Interviewer: What surface does the binder cover?

Designer: A largely helical, acidic face of an orphan protein from Paraglaciecola, where glutamates and aspartates surround exposed leucines and a tyrosine. Every structure and outcome here is a prediction, with no measured affinity behind it.

Interviewer: The target sequence is MKFLLGLMLSLTLFGAVADEGDVADAALIAELKQYCNDIAEEDGTGGQNLNTFLLECVNNELTNEGYQKVEKI

The starting binder, an 83-residue miniprotein and our first incumbent, is SPEEILEAKIAKRLINQIVFLIKKLHRIKDKLKDREKAERIIRILERILDYVEGNPLSLDELDFIIDILDIIYEIVDEMIKNN

Predicted complex (target, then binder):
């Protein structure tokens, strides 16, 4: 499983698991939620429940920017 | 016209994407190895944004901007991945 092995090595090289990132403030979460909501309005949710789509979209961006995921939006 | 409606819709999507990427780069640039490259990309995106906001663009012009933005997204992803 090349992808899984490569991913795990990258995480250990940075010394942090994704869930140890910075805590995002409310302003950032609101901005990401609005951006993700705009995507949902323009492109749809791909058949997902809207709240599920928004949570996944926001968390995807949060981890990409080095923040901890949230459990609710 | 239907074409003008489509062009406006695509332009609005591009504007939203460009604005988001500018804000994202401002949030992360201090964490990146190459902060100066991130700032150069911000300046490029600001000029593209001004152009898209200031001109009614044809579908061909919009396709060209989309291709440029795809390249910029790839560069930003590589900057984050290699950080």
């Amino acid at each position: 499983m090349k992808f899984l092995l490569g991913l795990m090595l990258s995480l250990t090289l940075f010394g942090a698991v994704a869930d140890e990132g910075d805590v995002a403030d409310a302003a950032l979460i609101a901005e990401l939620k609005q951006y993700c909501n705009d995507i949902a309005e323009e492109d749809g949710t791909g058949g997902q429940n809207l709240n599920t789509f928004l949570l996944e979209c926001v968390n995807n961006e949060l981890t990409n920017e080095g923040y901890q995921k949230v459990e609710k939006i | 016209s239907p074409e003008e409606i489509l062009e406006a819709k695509i332009a609005k999507r591009l504007i939203n994407q460009i604005v988001f990427l500018i804000k994202k780069l401002h949030r992360i640039k201090d964490k990146l190895k190459d902060r100066e490259k991130a700032e150069r990309i911000i300046r490029i995106l600001e000029r593209i944004l001004d152009y898209v906001e200031g001109n009614p663009l044809s579908l061909d012009e919009l396709d060209f901007i989309i291709d440029i933005l795809d390249i910029i997204y790839e560069i930003v992803d590589e900057m984050i991945k290699n950080n």

For the opening round, is K12S/K24T/R27M a tighter or a looser binder?

Designer: Far looser, by prediction, with no reliable pose. In binder helix 1, Lys24 loses its salt bridge to target Glu61, and Arg27 its bridges to Glu31 and Glu65; Lys12 has no steady contact to lose. Removing positive charge against an acidic face is the likely cost.

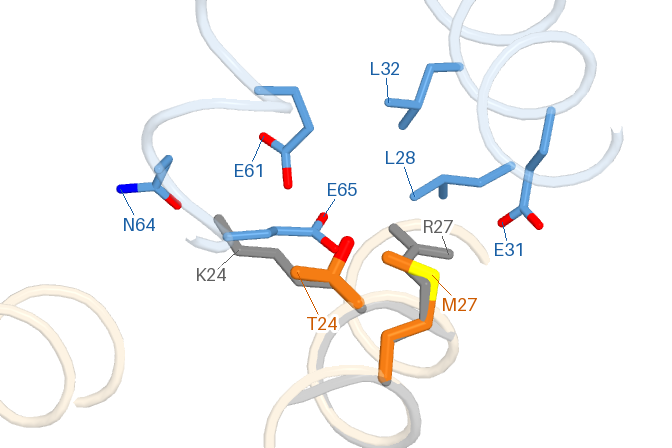
R27M and K24T overlaid on the earlier pose near target Glu31, Glu61 and Glu65, with old side chains gray, new ones orange and target residues blue. Throughout, dashed lines are the polar contacts of just the one model drawn; the discussion ignores those that don't recur across predictions.

Interviewer: What happens with R13F/I66A/D70E?

Designer: Predicted binding improves, making this the incumbent. Position 13 trades salt bridges with target Glu42 and Asp43 for ring packing against Asp38 and Glu42. In helix 3, previously unengaged positions 66 and 70 now reach the target's N-terminus, Ala66 meeting Met1 and Glu70 grazing Lys2 and Phe3. The pose shifts and adds packing, including binder Gln17 on target Tyr35, so credit is shared.

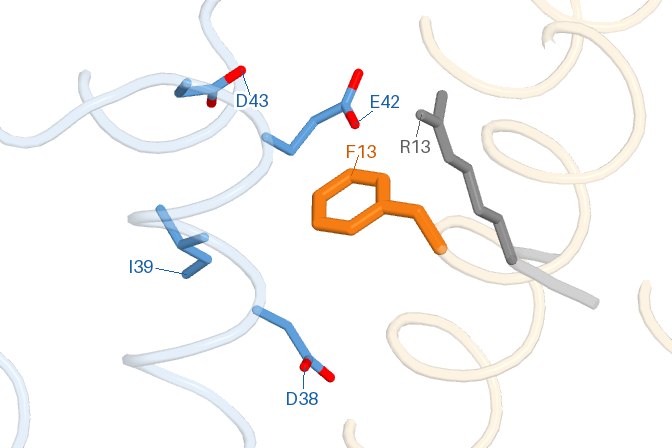
R13F beside target Asp38, Glu42 and Asp43.

Interviewer: True or false: F13W/N16S/K24R binds less tightly than the incumbent.

Designer: True, much less in the prediction, and no dependable pose emerges. Tryptophan and arginine enlarge two side chains already seated against the target, which may disturb the fit. Binder Asn16 only brushes target Asp38 beforehand.

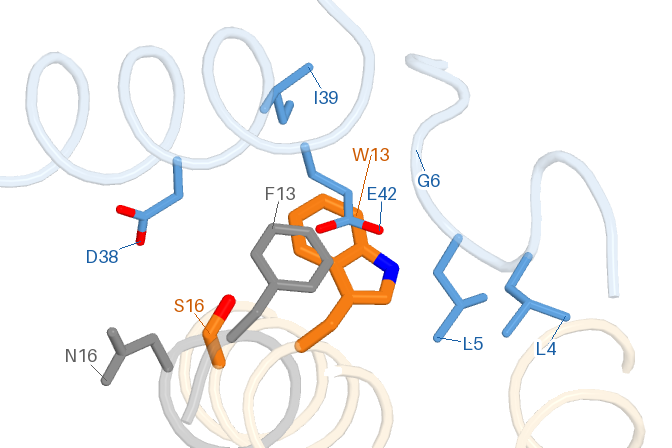
F13W and N16S near target Asp38, Ile39 and Glu42.

Interviewer: In which direction does F20Y push binding?

Designer: Upward, as modelled, and it is carried forward. The ring still lies against target Glu31, Leu32 and Tyr35, while its new hydroxyl hydrogen-bonds to Glu61. Binder Lys24 loses some packing on Glu61, but tyrosine seems to suit a greasy patch with an acidic rim.

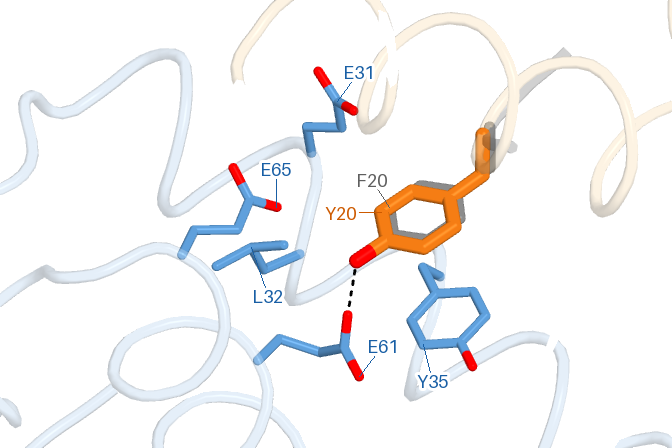
F20Y among target Glu31, Leu32, Tyr35 and Glu61.

Interviewer: Does I10V/I28L improve complementarity?

Designer: Yes, computed binding improves, and both mutations join the incumbent. Val10 keeps target Met1 but lets go of Phe3, and Leu28 rests on target Glu65 as isoleucine does. These contacts don't explain the gain.

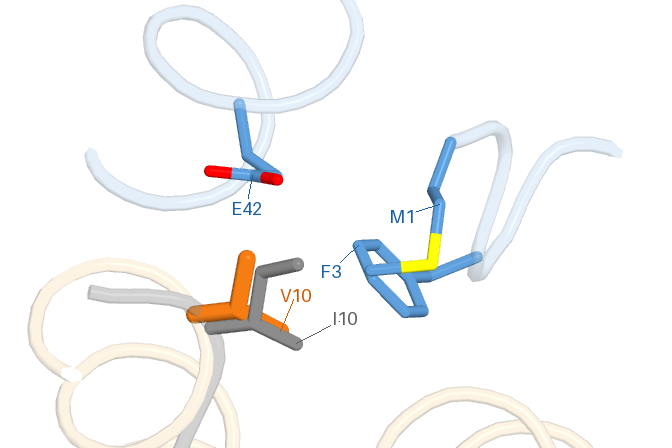
I10V near target Met1 and Phe3.

Interviewer: Is L28I/D63E/Y73I tighter or looser?

Designer: Much looser, by prediction. In helix 3, Ile73 keeps target Leu7 but lacks tyrosine's hydrogen bond to Glu61. Position 28 still meets target Glu65, and 63 still skims Met1. Binder Lys23 also leaves target Glu31, and Lys24 loses its bond to Asn64, so the damage looks distributed.

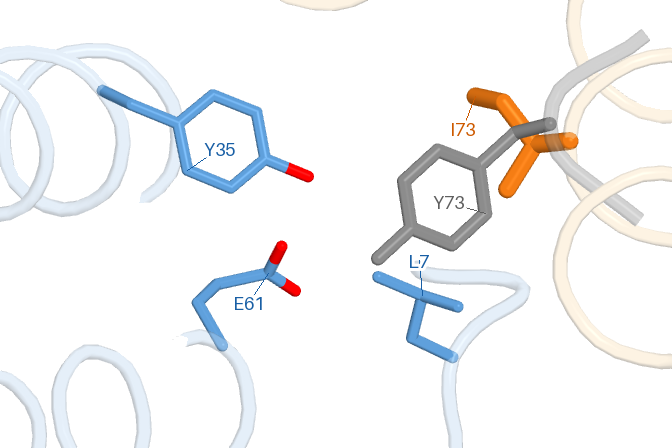
Y73I near target Leu7 and Glu61.

Interviewer: What happens when the binder carries Y20F/Y73S?

Designer: Binding probably stays level, and the incumbent stands. Phe20 keeps the ring packing, while Ser73 makes no steady contact. Both tyrosine hydrogen bonds to target Glu61 vanish, so neither appears indispensable, despite the earlier gain from Tyr20.

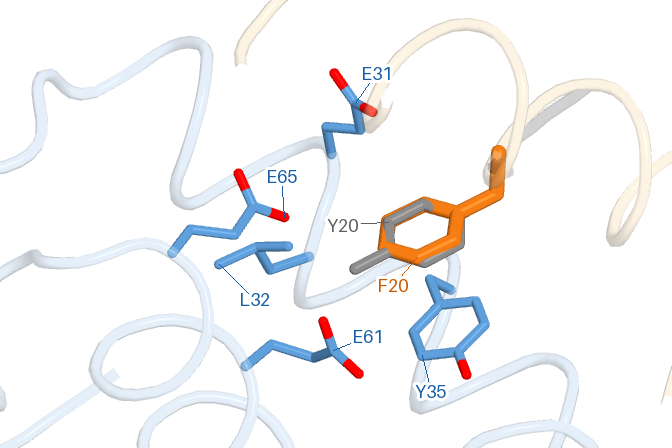
Y20F among target Leu32, Tyr35 and Glu61.

Interviewer: True or false: Y20K/R27K binds less tightly.

Designer: True, with a large predicted loss and no trustworthy pose. Lysine at 20 offers no flat ring to target Leu32 and Tyr35. At 27 it keeps the charge, but may not span Glu31 and Glu65 as arginine's broad tip does.

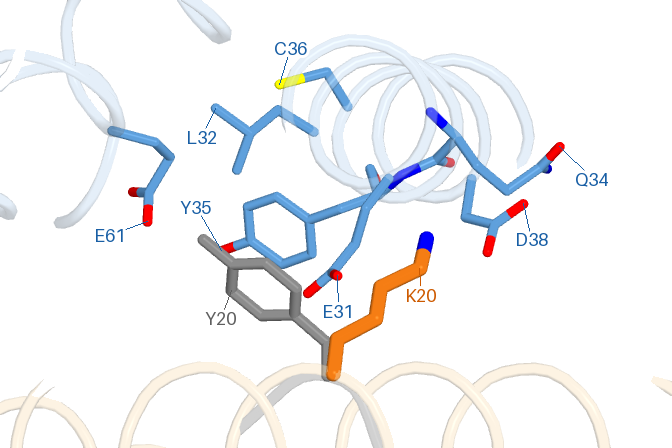
Y20K overlaid on the earlier pose near target Leu32, Tyr35 and Glu61.

Interviewer: Which way does K24R push binding?

Designer: Sharply downward in the model. Arginine keeps the bridge to target Glu61 and adds one to Glu65, but drops lysine's bond to Asn64. The pose shifts: binder Tyr20 leaves Leu32 and Glu61 for Gln34 and Asp38, and binder Lys9 loses its bridge to Glu42. The extra salt bridge apparently costs the surrounding fit.

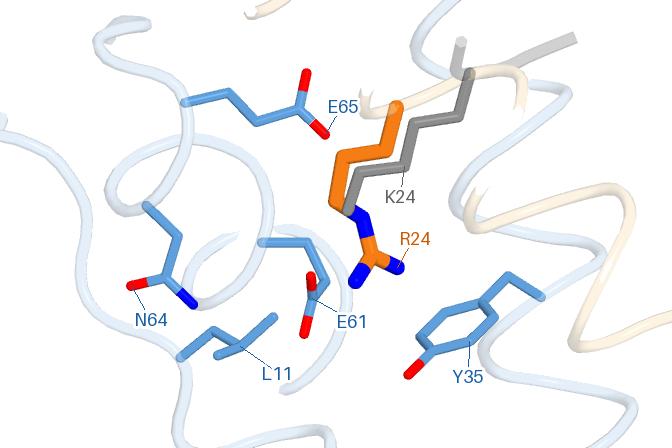
K24R beside target Glu61, Asn64 and Glu65.

Interviewer: Does V10I/F13R/Y20F fit the target better?

Designer: No, predicted binding worsens. Ile10 moves from target Met1 to Phe3. Arg13 regains the Asp43 bridge but gives up Phe3 and Asp38, and Phe20 loses Glu31 and the Glu61 hydrogen bond. The pose moves, and binder Gln17 leaves target Tyr35. Again, a new salt bridge seems poor payment for lost packing.

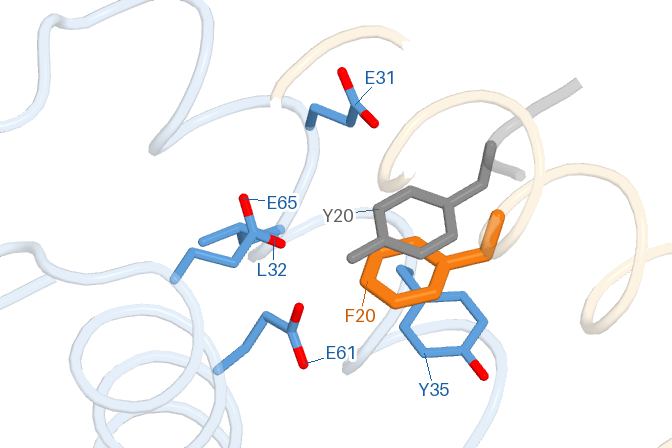
Y20F near target Glu31, Tyr35 and Glu61.

Interviewer: Tighter or looser with F13M/Y73F?

Designer: Far looser, as computed. Met13 retains target Phe3 and Glu42 but not Asp38, Phe73 retains Leu7 without bonding to Glu61, and binder Lys9 loses its bridge. Since Ser73 is tolerated alongside Phe20, I suspect position 13, though nothing isolates it.

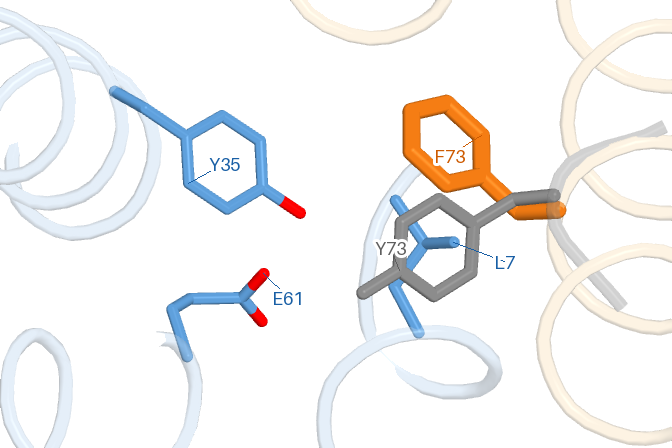
Y73F near target Leu7 and Glu61.

Interviewer: What does F13W/E70K/D77P do?

Designer: Binding probably deteriorates badly. Trp13 keeps phenylalanine's partners and adds a bond to the target's Asp38 backbone, while Lys70 grazes Leu4 and Leu7 instead of Phe3. Pro77 swaps a hydrogen bond to target Asn64 for contact with Leu11, and proline may distort helix 3. Binder Lys24 gains a bridge as Lys9 loses one.

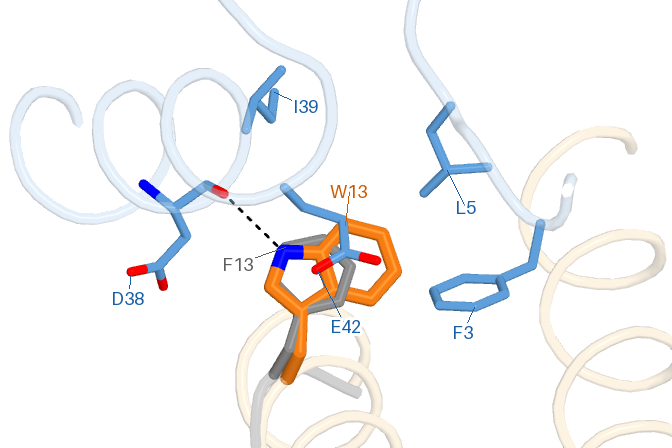
F13W beside target Phe3, Asp38 and Glu42.

Interviewer: True or false: Y20M/E70L/K81L binds less tightly.

Designer: True, and the predicted drop is large. Met20 holds target Glu31 and Tyr35 but loses Leu32 and Glu61. Leu70 meets target Gly6, and position 81 stays unengaged. The pose shifts, shedding contacts from binder Lys9, Lys23 and Tyr73. Flexible methionine may be a poor substitute for a ring.

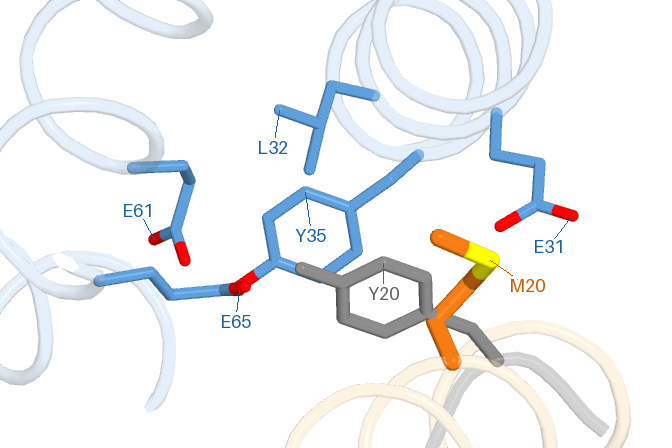
Y20M among target Glu31, Leu32 and Tyr35.

Interviewer: Where does Y20R push binding?

Designer: Steeply downward, by prediction, leaving no credible pose. This mutation stands alone, so the cost belongs to position 20. Despite the nearby glutamates, positive charge apparently cannot replace a ring against target Leu32 and Tyr35.

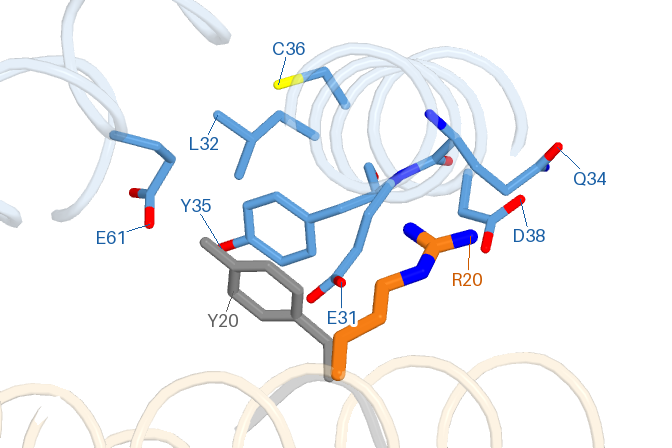
Y20R overlaid on the earlier pose near target Glu31, Leu32, Tyr35 and Glu61.

Interviewer: Does A66R/E70H improve the fit?

Designer: No, modelled binding is far worse, and the pose is unresolved. In the incumbent, Ala66 sits against target Phe3 and Glu70 only brushes it. A long, charged arginine could crowd that spot, though histidine may contribute.

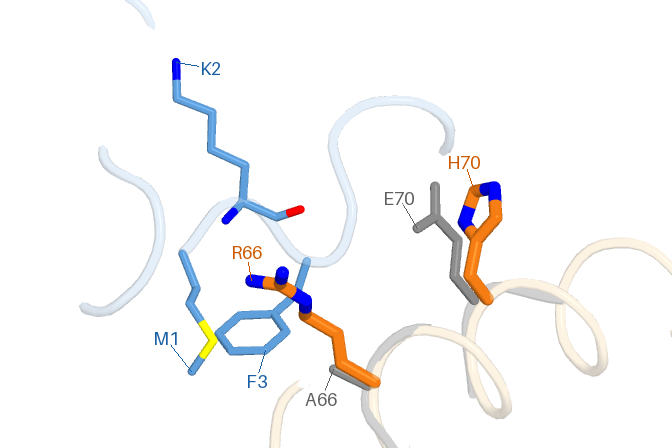
A66R and E70H overlaid on the earlier pose near target Met1, Lys2 and Phe3.

Interviewer: Is F13L/Y20Q/E70V tighter or looser?

Designer: Much looser in the prediction, without a settled pose. Two binder rings disappear, one covering target Phe3, Asp38 and Glu42, the other Leu32 and Tyr35. That plausibly outweighs changing the light contact at 70.

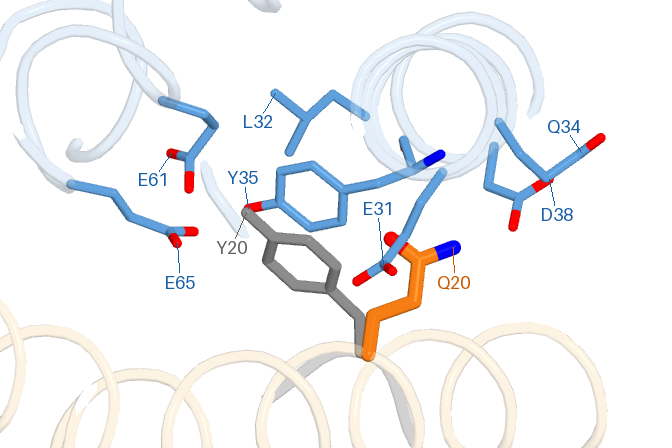
Y20Q overlaid on the earlier pose near target Leu32, Tyr35 and Glu61.

Interviewer: What follows from F13W/R27N/D77W?

Designer: Binding probably falls steeply, and no convincing pose remains. Short, neutral Asn27 cannot form arginine's salt bridges to target Glu31 and Glu65. The tryptophans add bulk, one replacing the aspartate that bonds to target Asn64. Any of these could be responsible.

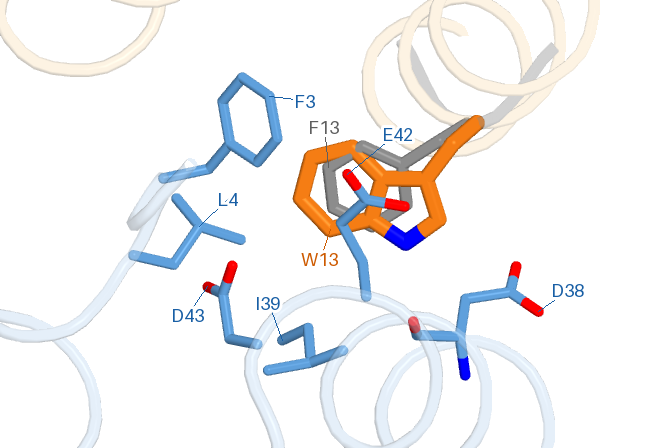
F13W overlaid on the earlier pose near target Phe3, Asp38 and Glu42.

Interviewer: True or false: Y20F/K23F binds less tightly.

Designer: True, far less as computed, with the placement uncertain. Phe20 removes the bond to target Glu61, but is tolerated alongside Ser73. That points tentatively to Phe23, a bulky, uncharged ring replacing the lysine that lies against target Glu31.

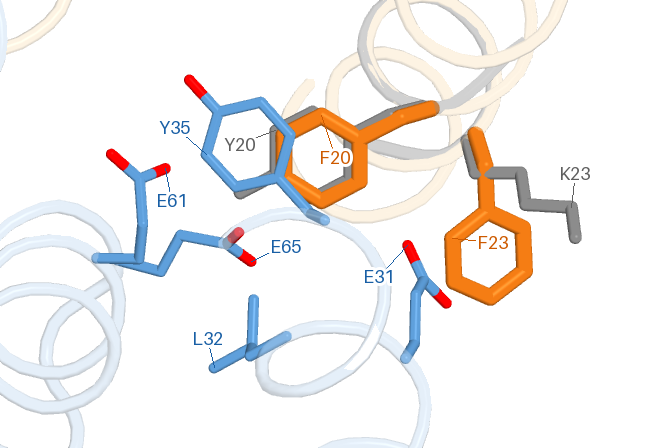
Y20F and K23F overlaid on the earlier pose near target Glu31, Tyr35 and Glu61.

Interviewer: Which design comes out best?

Designer: The one carrying I10V/R13F/F20Y/I28L/I66A/D70E, predicted to bind far better than the start, with a confidently modelled interface.

Its sequence is SPEEILEAKVAKFLINQIVYLIKKLHRLKDKLKDREKAERIIRILERILDYVEGNPLSLDELDFIADILEIIYEIVDEMIKNN

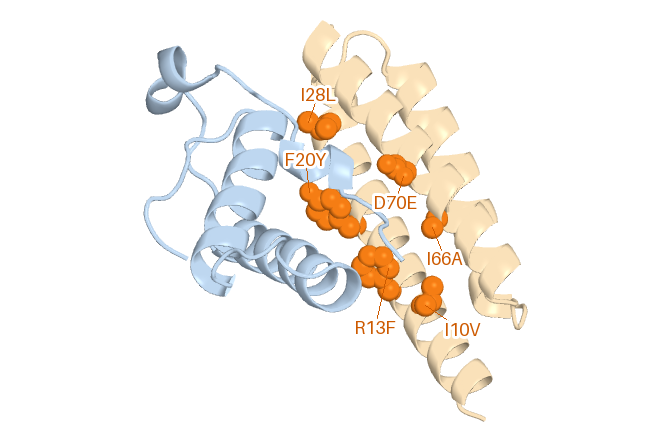
The whole final complex, with the target pale blue, the binder pale orange and side chains differing from the start as orange spheres.

Interviewer: So what does this target want?

Designer: The predictions favor two rings on binder helix 1: phenylalanine at 13 against target Phe3, Asp38 and Glu42, and an aromatic at 20, preferably tyrosine, against Leu32 and Tyr35. Around them, they favor binder Lys9, Lys23, Lys24 and Arg27 facing the target's glutamates, with Val10 and Leu28 as hydrophobic supports. Helix 3 contributes a small Ala66 against target Phe3, Asp77 bonding to Asn64, and Tyr73, which seems more negotiable.

They disfavor positive charge at 20 and arginine at 24, the two losses traced to single mutations. On evidence from combinations, they also disfavor other non-aromatic residues at 20, replacing Phe13 or Arg27, and bulk at 23 or 66. Even on this acidic face, an added salt bridge is not expected to help if it displaces the packing.